The target is phosphopantetheine adenylyltransferase from Spirochaetia.

Target sequence: MIVRERTAMLPGSFDPPTNGHIDIIERSAKLYEKLYVVVADNVQKQCLFTPDERMEMLRQILKNNHNIEVVSYRGLVVDFARQHNVGVMVRGVRALVDFGYEFELAMTNKQLNPDLEILFMPTSPKYFQLRSSAIKEMAAYGADISPMVPPLVVQLMRNRIKLLTL

Starting nanobody, numbered sequentially along the chain: QVQLVESGGGLVQAGGSLRLSCAASGFTSDLAIMHWYRQAPGKEREWVAAITRSDGSTHYADSVKGRFTISRDNAKNTVYLQMNSLKPEDTAVYYCNVVDIPDVDDYKIYWGQGTQVTVSS

Predicted structure:
């Protein structure tokens, strides 16, 4: 049995981290010996938080999950998997993206890295959620986002939104 | 919005060559993955080749390895498929496809309208 099958990754922007993200991360961590939570460092997208800030939020939220390593990565997720000997990539579905598009993306990634298994994990129904962009928009209008994000994120969102709107 | 336009298709005899082009209008990210697919009448669409925009790494279906070469010109936002040693089995509509990943949680998939390749025996 190769070690790759016991190591998974879960990529995302996590801008900010949401309760839906944490749900799939914690459930995935129970299934594998090691889980990389990979924060996308996409210089062509304007994010509310820097990759370092997003990593720190996740590390604090997930501090009790000892088999999780939070990292950032700039590049294709299949290249990260090859470089770190990752055998499985987990994608959340129905909470974040159209499933038809997720399937086509998975086929593309499989074509680039045939040794990478791609698994879909449905987000818990209680975290049926809008995208991170919708949460940002709600926060900008002063809506209560506390049901949608971890408590740490609520305060950080409020502070960041104040700075950008002043 | 990205639009994809294929060109270079046509009729060619077996053993011959064709070069397909796919020009993308609009912006694609550095993380885009560009593909060729093909579909013969009555068959499922079949993946042919891929090239990454970032580092130009290439990948091929077994049925075309050694005969087809995918390449790109990032400055022209264009991807090419050089098809050599063509067989009648290569007869299909060839489609350009771009998976553009400006955000790992919010990606776009674009398809061209296709260009016909007919290989006569």
């Amino acid at each position: 049995m190769i070690v790759r099958e016991r190591t998974a990754m879960l990529p995302g922007s996590f801008d900010p981290p949401t309760n839906g993200h944490i749900d799939i991360i914690e459930r995935s961590a129970k299934l594998y010996e090691k889980l990389y939570v990979v924060v996308a460092d996409n210089v062509q997208k304007q994010c509310l938080f820097t990759p370092d800030e997003r990593m720190e939020m996740l590390r604090q939220i997930l501090k009790n999950n000892h088999n999780i390593e939070v990292v950032s990565y700039r590049g294709l997720v299949v290249d990260f998997a090859r470089q770190h000997n990752v055998g499985v990539m987990v994608r959340g579905v129905r909470a974040l993206v159209d499933f038809g598009y997720e399937f086509e993306l998975a086929m593309t990634n499989k074509q680039l890295n045939p040794d990478l298994e791609i698994l879909f994990m449905p987000t818990s129904p209680k975290y049926f959620q809008l995208r991170s962009s919708a949460i940002k928009e709600m926060a900008a209008y002063g809506a209560d986002i506390s049901p949608m994000v971890p408590p740490l994120v609520v305060q950080l969102m409020r502070n960041r939104i104040k700075l950008l709107t002043l | 919005q990205v639009q994809l336009v294929e060109s270079g298709g046509g009729l060619v005899q077996a053993g011959g060559s064709l070069r397909l082009s796919c020009a993308a209008s609009g912006f694609t990210s550095d993380l885009a993955i560009m593909h060729w697919y093909r579909q013969a009448p009555g068959k499922e669409r079949e993946w042919v080749a891929a090239i990454t925009r970032s580092d130009g790494s290439t990948h091929y279906a077994d049925s075309v390895k050694g005969r087809f070469t995918i390449s790109r010109d990032n400055a022209k936002n264009t991807v090419y498929l050089q098809m050599n040693s063509l067989k009648p089995e290569d007869t299909a509509v060839y489609y350009c496809n771009v998976v553009d990943i400006p955000d790992v949680d919010d990606y776009k998939i674009y398809w061209g309208q296709g260009t016909q390749v007919t290989v006569s025996s």

All structures and binding outcomes here are computed predictions, and none comes from an experiment.

## Trial 1: T52H

Swapping in T52H is predicted to leave the nanobody a weaker binder. This CDR2 replacement trades a small side chain for a ring, but neither version settles reliably on the target, so contacts cannot explain the result. The starting design remains the parent sequence, the best so far and the one that receives the next replacement.

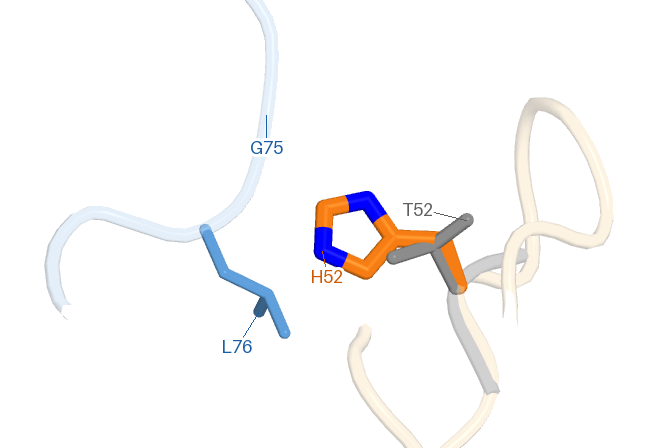
T52H near target G75 and L76, with the old binder laid onto the new pose (old side chain gray, new orange, target residues blue). Here and below, any dashes link polar atoms that lie close in one sampled model; some don't hold up in repeat predictions, and the text doesn't count them.

## Trial 2: S29L/D106E

If the binder is edited by S29L/D106E, it is expected to bind less strongly. CDR1 gains a hydrophobic side chain and CDR3 a longer acidic one. The binding geometry stays uncertain, and both are discarded.

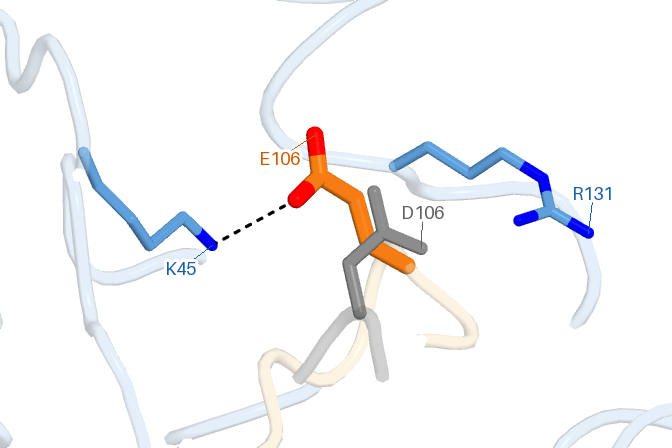
D106E with target K45 and R131.

## Trial 3: L31A

For the L31A variant, the modelled interface binds worse. Alanine removes most of a hydrophobic CDR1 side chain, though with no dependable placement before or after, no lost contact can be named. The binder keeps L31.

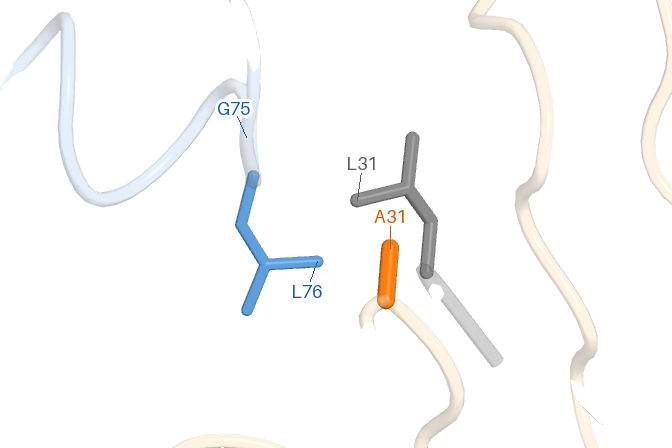
L31A with target G75 and L76.

## Trial 4: I109F

After I109F, the binder is predicted to bind tighter. A well-defined complex emerges, with this CDR3 phenylalanine resting against Y101 and E104 on a target helix. Its broad, flat ring probably covers that surface better than isoleucine can. This variant becomes the parent sequence.

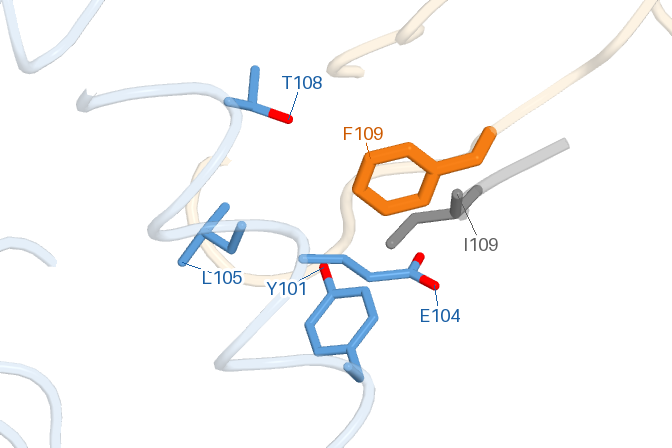
I109F with target Y101, E104, L105 and T108.

## Trial 5: Y107Q

In this binder, Y107Q sharply reduces predicted binding. The parent's Y107, in CDR3, lies against target Y101 and L105 and makes a backbone hydrogen bond with Y101. With glutamine, the complex is no longer well defined. A flexible polar chain is probably a poor substitute for the ring, and tyrosine stays.

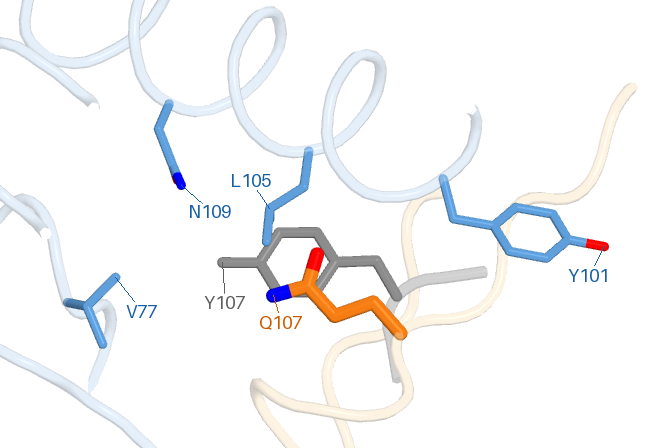
Y107Q with target V77, Y101, L105 and N109.

## Trial 6: T52I/D55N

In the presence of T52I/D55N, modelled binding appears diminished. In the parent's CDR2, T52 touches target L76 and L112, while D55 sits near the like charge of target D79. Adding hydrophobic surface and removing repulsion both sound helpful, yet the variant's placement becomes uncertain and it is dropped. Position 52 may have little spare room, which would also fit T52H, but D55N could be responsible here.

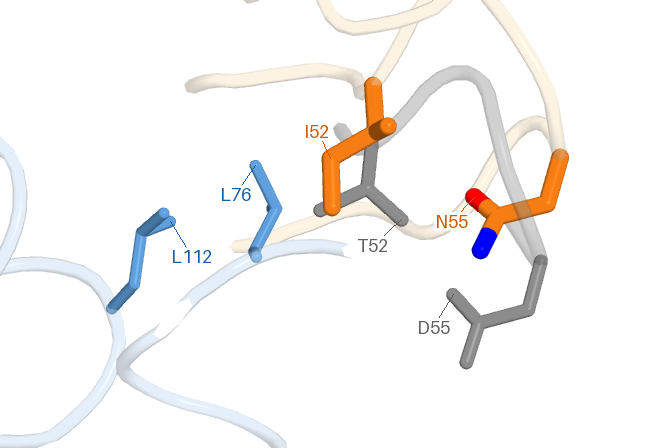
T52I/D55N with target L76 and L112.

## Trial 7: S54P

Swapping in S54P is expected to leave the nanobody about as good a binder. The CDR2 serine only grazes target L76, and proline makes no lasting contact, so there seems to be little at stake. The parent sequence is unchanged.

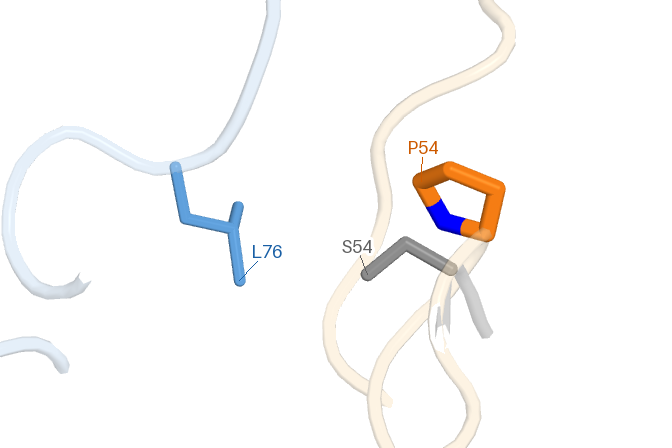
S54P with target L76.

## Trial 8: D30E/F109H

If the binder is edited by D30E/F109H, it is predicted to bind less strongly. The parent's D30, in CDR1, only brushes target Q44 and R74, whereas F109 sits against target Y101 and E104. The variant has no trustworthy placement and is set aside. The smaller, more polar histidine is a plausible cause, though its effect is not isolated.

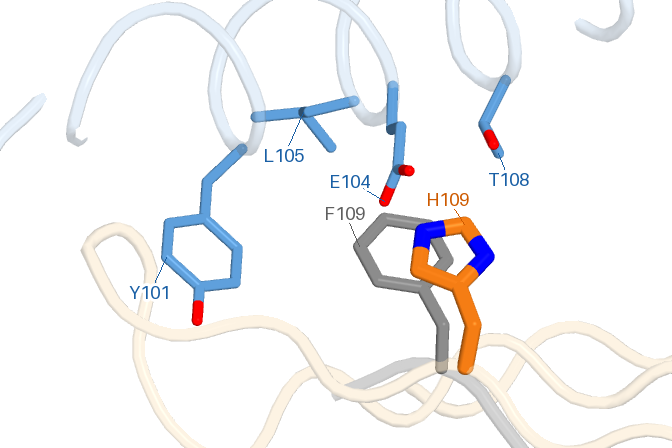
F109H with target Y101, E104, L105 and T108.

## Trial 9: H59W

For the H59W variant, the computed interface binds worse. H59 in CDR2 leans on target L112, and with tryptophan the arrangement becomes uncertain. The larger ring may not fit there, so histidine stays.

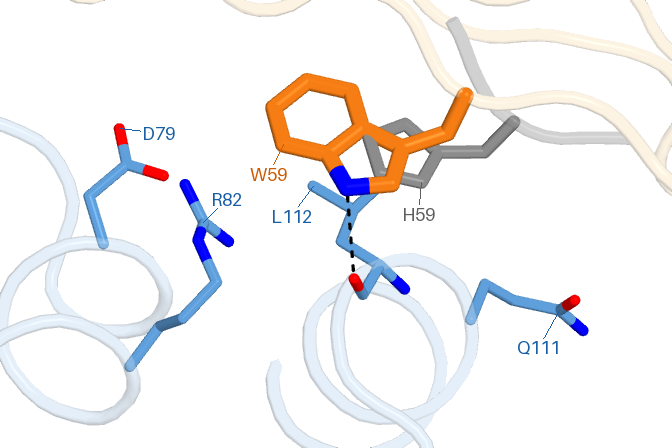
H59W with target D79, R82, Q111 and L112.

## Trial 10: V99I/P102A

After V99I/P102A, the binder is predicted to bind far more loosely. In the parent's CDR3, V99 just reaches target T108, and P102 makes a backbone hydrogen bond with target N42. The variant loses its defined position and is rejected. Extra bulk at 99 or a smaller, less constraining residue at 102 could be the cause.

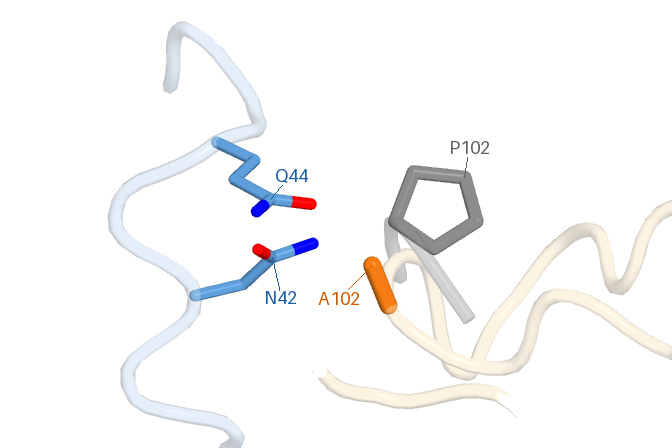
P102A with target N42 and Q44.

## Trial 11: I33Y

In this binder, I33Y greatly reduces predicted binding. I33 in CDR1 nestles against target L76 and L112, and tyrosine leaves no convincing complex. A long, polar-tipped ring is probably too much for the space by these leucines. The parent sequence stands.

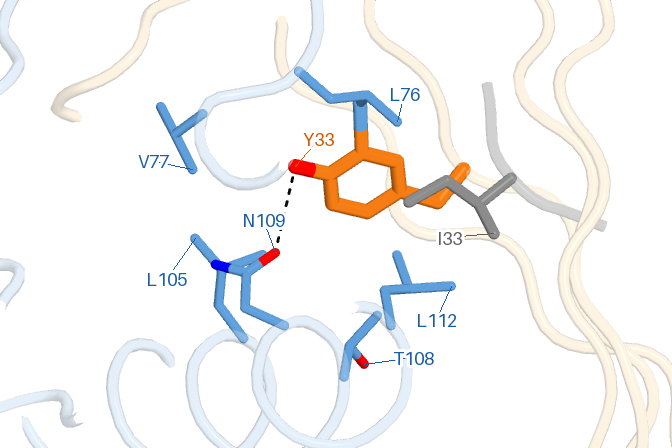
I33Y with target L76, V77, L105, T108, N109 and L112.

## Trial 12: D100N/P102L

In the presence of D100N/P102L, modelled binding appears enhanced. Neither residue at CDR3 position 100 touches the target consistently. Leucine at 102 keeps the backbone hydrogen bond with target N42 and adds contact with target K45. Binder F27 and D30 also settle against target Q44, D30 with a backbone hydrogen bond, while binder V104 loses touch with target A40.

A closer fit along the target loop from N42 to K45 may explain the gain, although the lost charge at 100 could also matter. Both replacements enter the parent sequence.

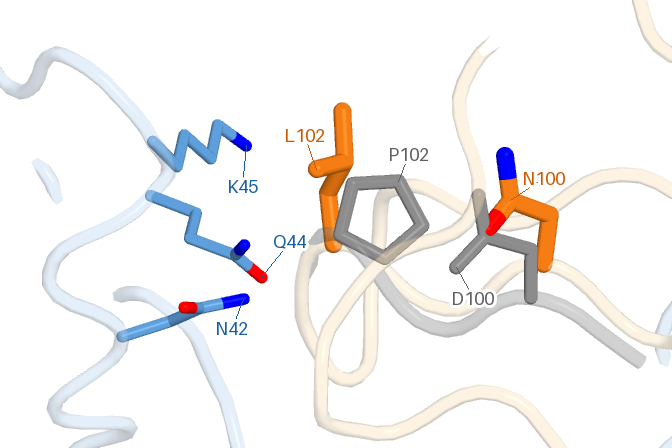
D100N/P102L with target N42, Q44 and K45.

## Trial 13: V99S/F109Y

Swapping in V99S/F109Y is predicted to leave the nanobody a much weaker binder. The parent's V99 skims target L105 and T108, and F109 covers target Y101, E104 and L105. Both replacements introduce a hydroxyl, which can be costly to bury without a partner. That may be why no clear binding mode survives, but either could be responsible, and neither is kept.

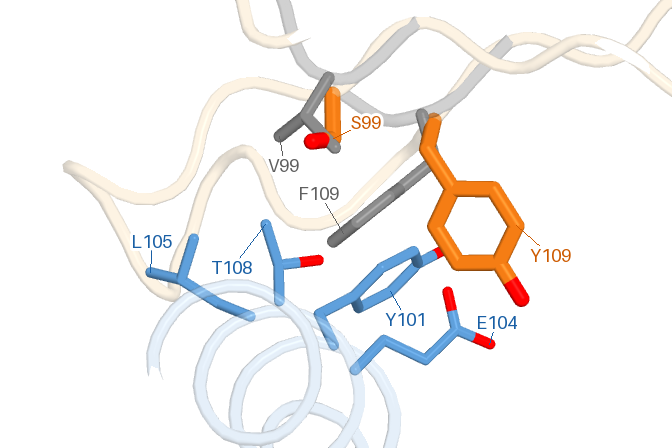
V99S/F109Y with target Y101, E104, L105 and T108, the variant laid onto the earlier design's pose.

## Trial 14: I33V

If the binder is edited by I33V, it is expected to bind more strongly. Valine keeps isoleucine's contacts with target L76, T108 and L112, and binder V104 now reaches target R91. Together with I33Y, this suggests a tight space where a smaller hydrophobic residue lets the binder seat better. V33 is carried forward.

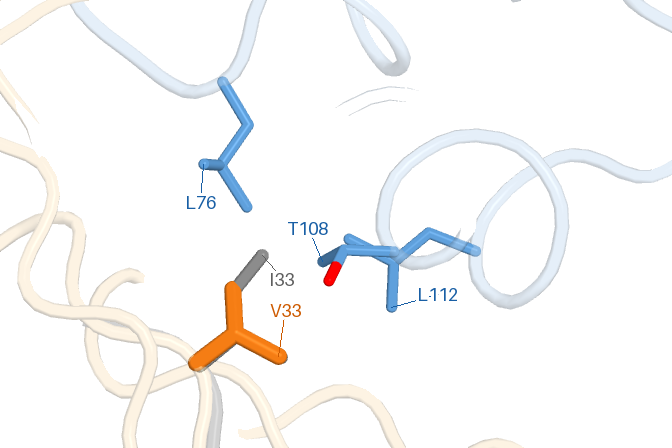
I33V with target L76, T108 and L112.

## Trial 15: T28I/L31Y

For the T28I/L31Y variant, the predicted interface binds better. In CDR1, position 28 stays clear of lasting contact, while tyrosine at 31 meets target N42 and G75 as leucine did. Binder D105 gains contact with target G12. A broader side chain at 31 may cover the target's loops better, consistent with L31A, but the credit belongs to the pair. Both join the parent sequence.

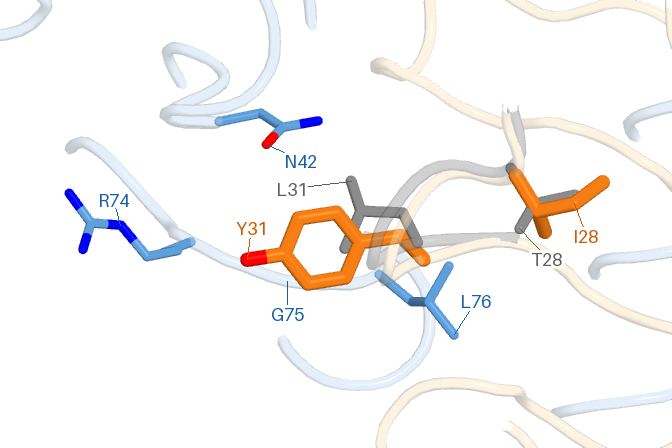
T28I/L31Y with target N42, R74, G75 and L76.

## Trial 16: S29G/D105P

After S29G/D105P, the binder is expected to bind far more loosely. The parent's S29 has only glancing contact with target N42 and Q44. Its D105, in CDR3, touches target G12, hydrogen bonds to the side chain and backbone of target S13, and forms a salt bridge with target R91. Proline has no charge or polar side chain to offer and restricts the backbone, making it the likelier reason the complex loses definition. The pair is discarded.

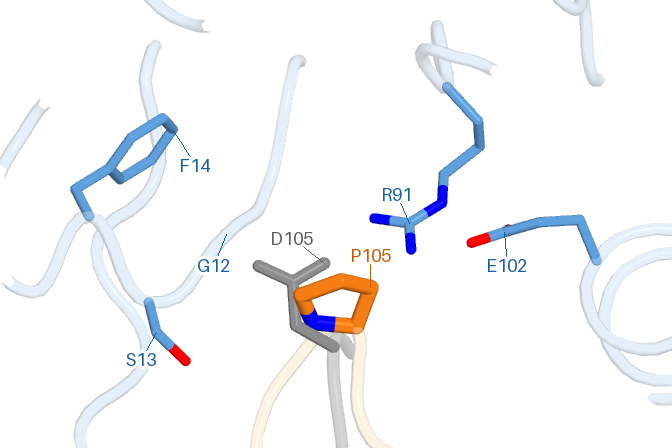
D105P with target G12, S13, F14, R91 and E102.

## Trial 17: L102I/Y107H

In this binder, L102I/Y107H reduces predicted binding. Isoleucine at 102 retains the backbone hydrogen bond with target N42 and the contact with K45, but loses Q44. Histidine at 107 still touches target L105, yet gives up tyrosine's contact with target Y101 and its hydrogen bond to target E102. A new contact between binder I101 and target L105 apparently does not compensate, and the parent sequence stays.

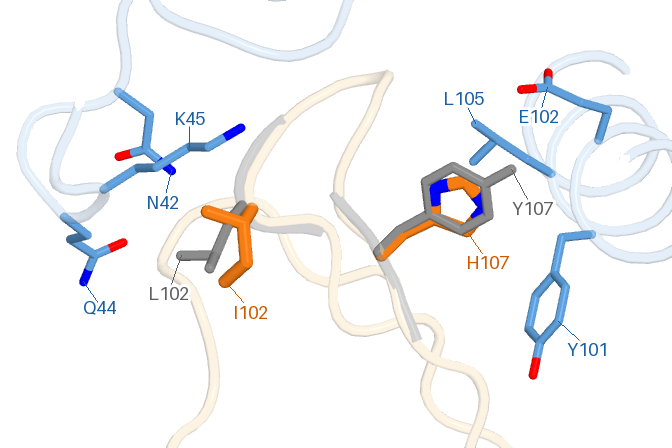
L102I/Y107H with target N42, Q44, K45, Y101, E102 and L105.

## What the target wants

The best design comes from trial 15 and carries T28I/L31Y/I33V/D100N/P102L/I109F. It has a confidently modelled interface and is predicted to bind far better than the start.

Final sequence: QVQLVESGGGLVQAGGSLRLSCAASGFISDYAVMHWYRQAPGKEREWVAAITRSDGSTHYADSVKGRFTISRDNAKNTVYLQMNSLKPEDTAVYYCNVVNILDVDDYKFYWGQGTQVTVSS

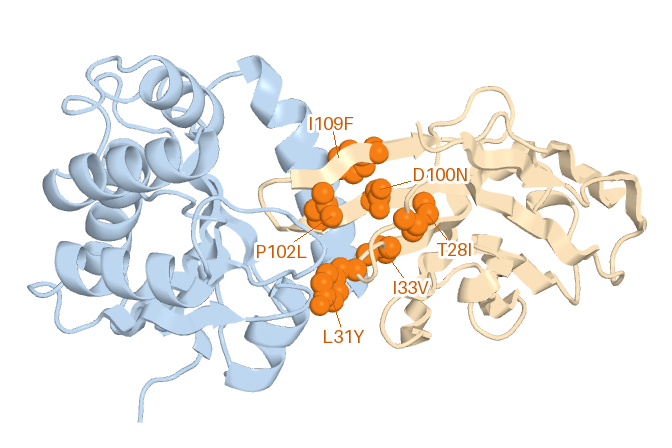
The whole final complex, with the target pale blue, the binder pale orange and side chains that differ from the start as orange spheres.

The predictions favor aromatic residues against the target's helical face from Y101 to L105: tyrosine at binder position 107 and phenylalanine at 109. By target L76, T108 and L112, they favor a compact valine at 33, with T52 and H59 left alone. Binder H35 and framework W47, never varied, hydrogen bond to target Q111.

Along the target loop from N42 to K45, the favored design uses binder F27, D30, Y31 and L102, the last two introduced only in paired replacements. Its CDR3 acids meet the target's positive charges: binder D103 and D106 pair with K45, and D105 with R91, while binder V104 fits against target P11, G12, V77 and R91.

The predictions argue against larger side chains at binder positions 33, 52 and 59, alanine at 31, and glutamine at 107. On the less direct evidence of paired replacements, they also discourage histidine at 107, polar rings at 109, changes to V99 and the loss of D105.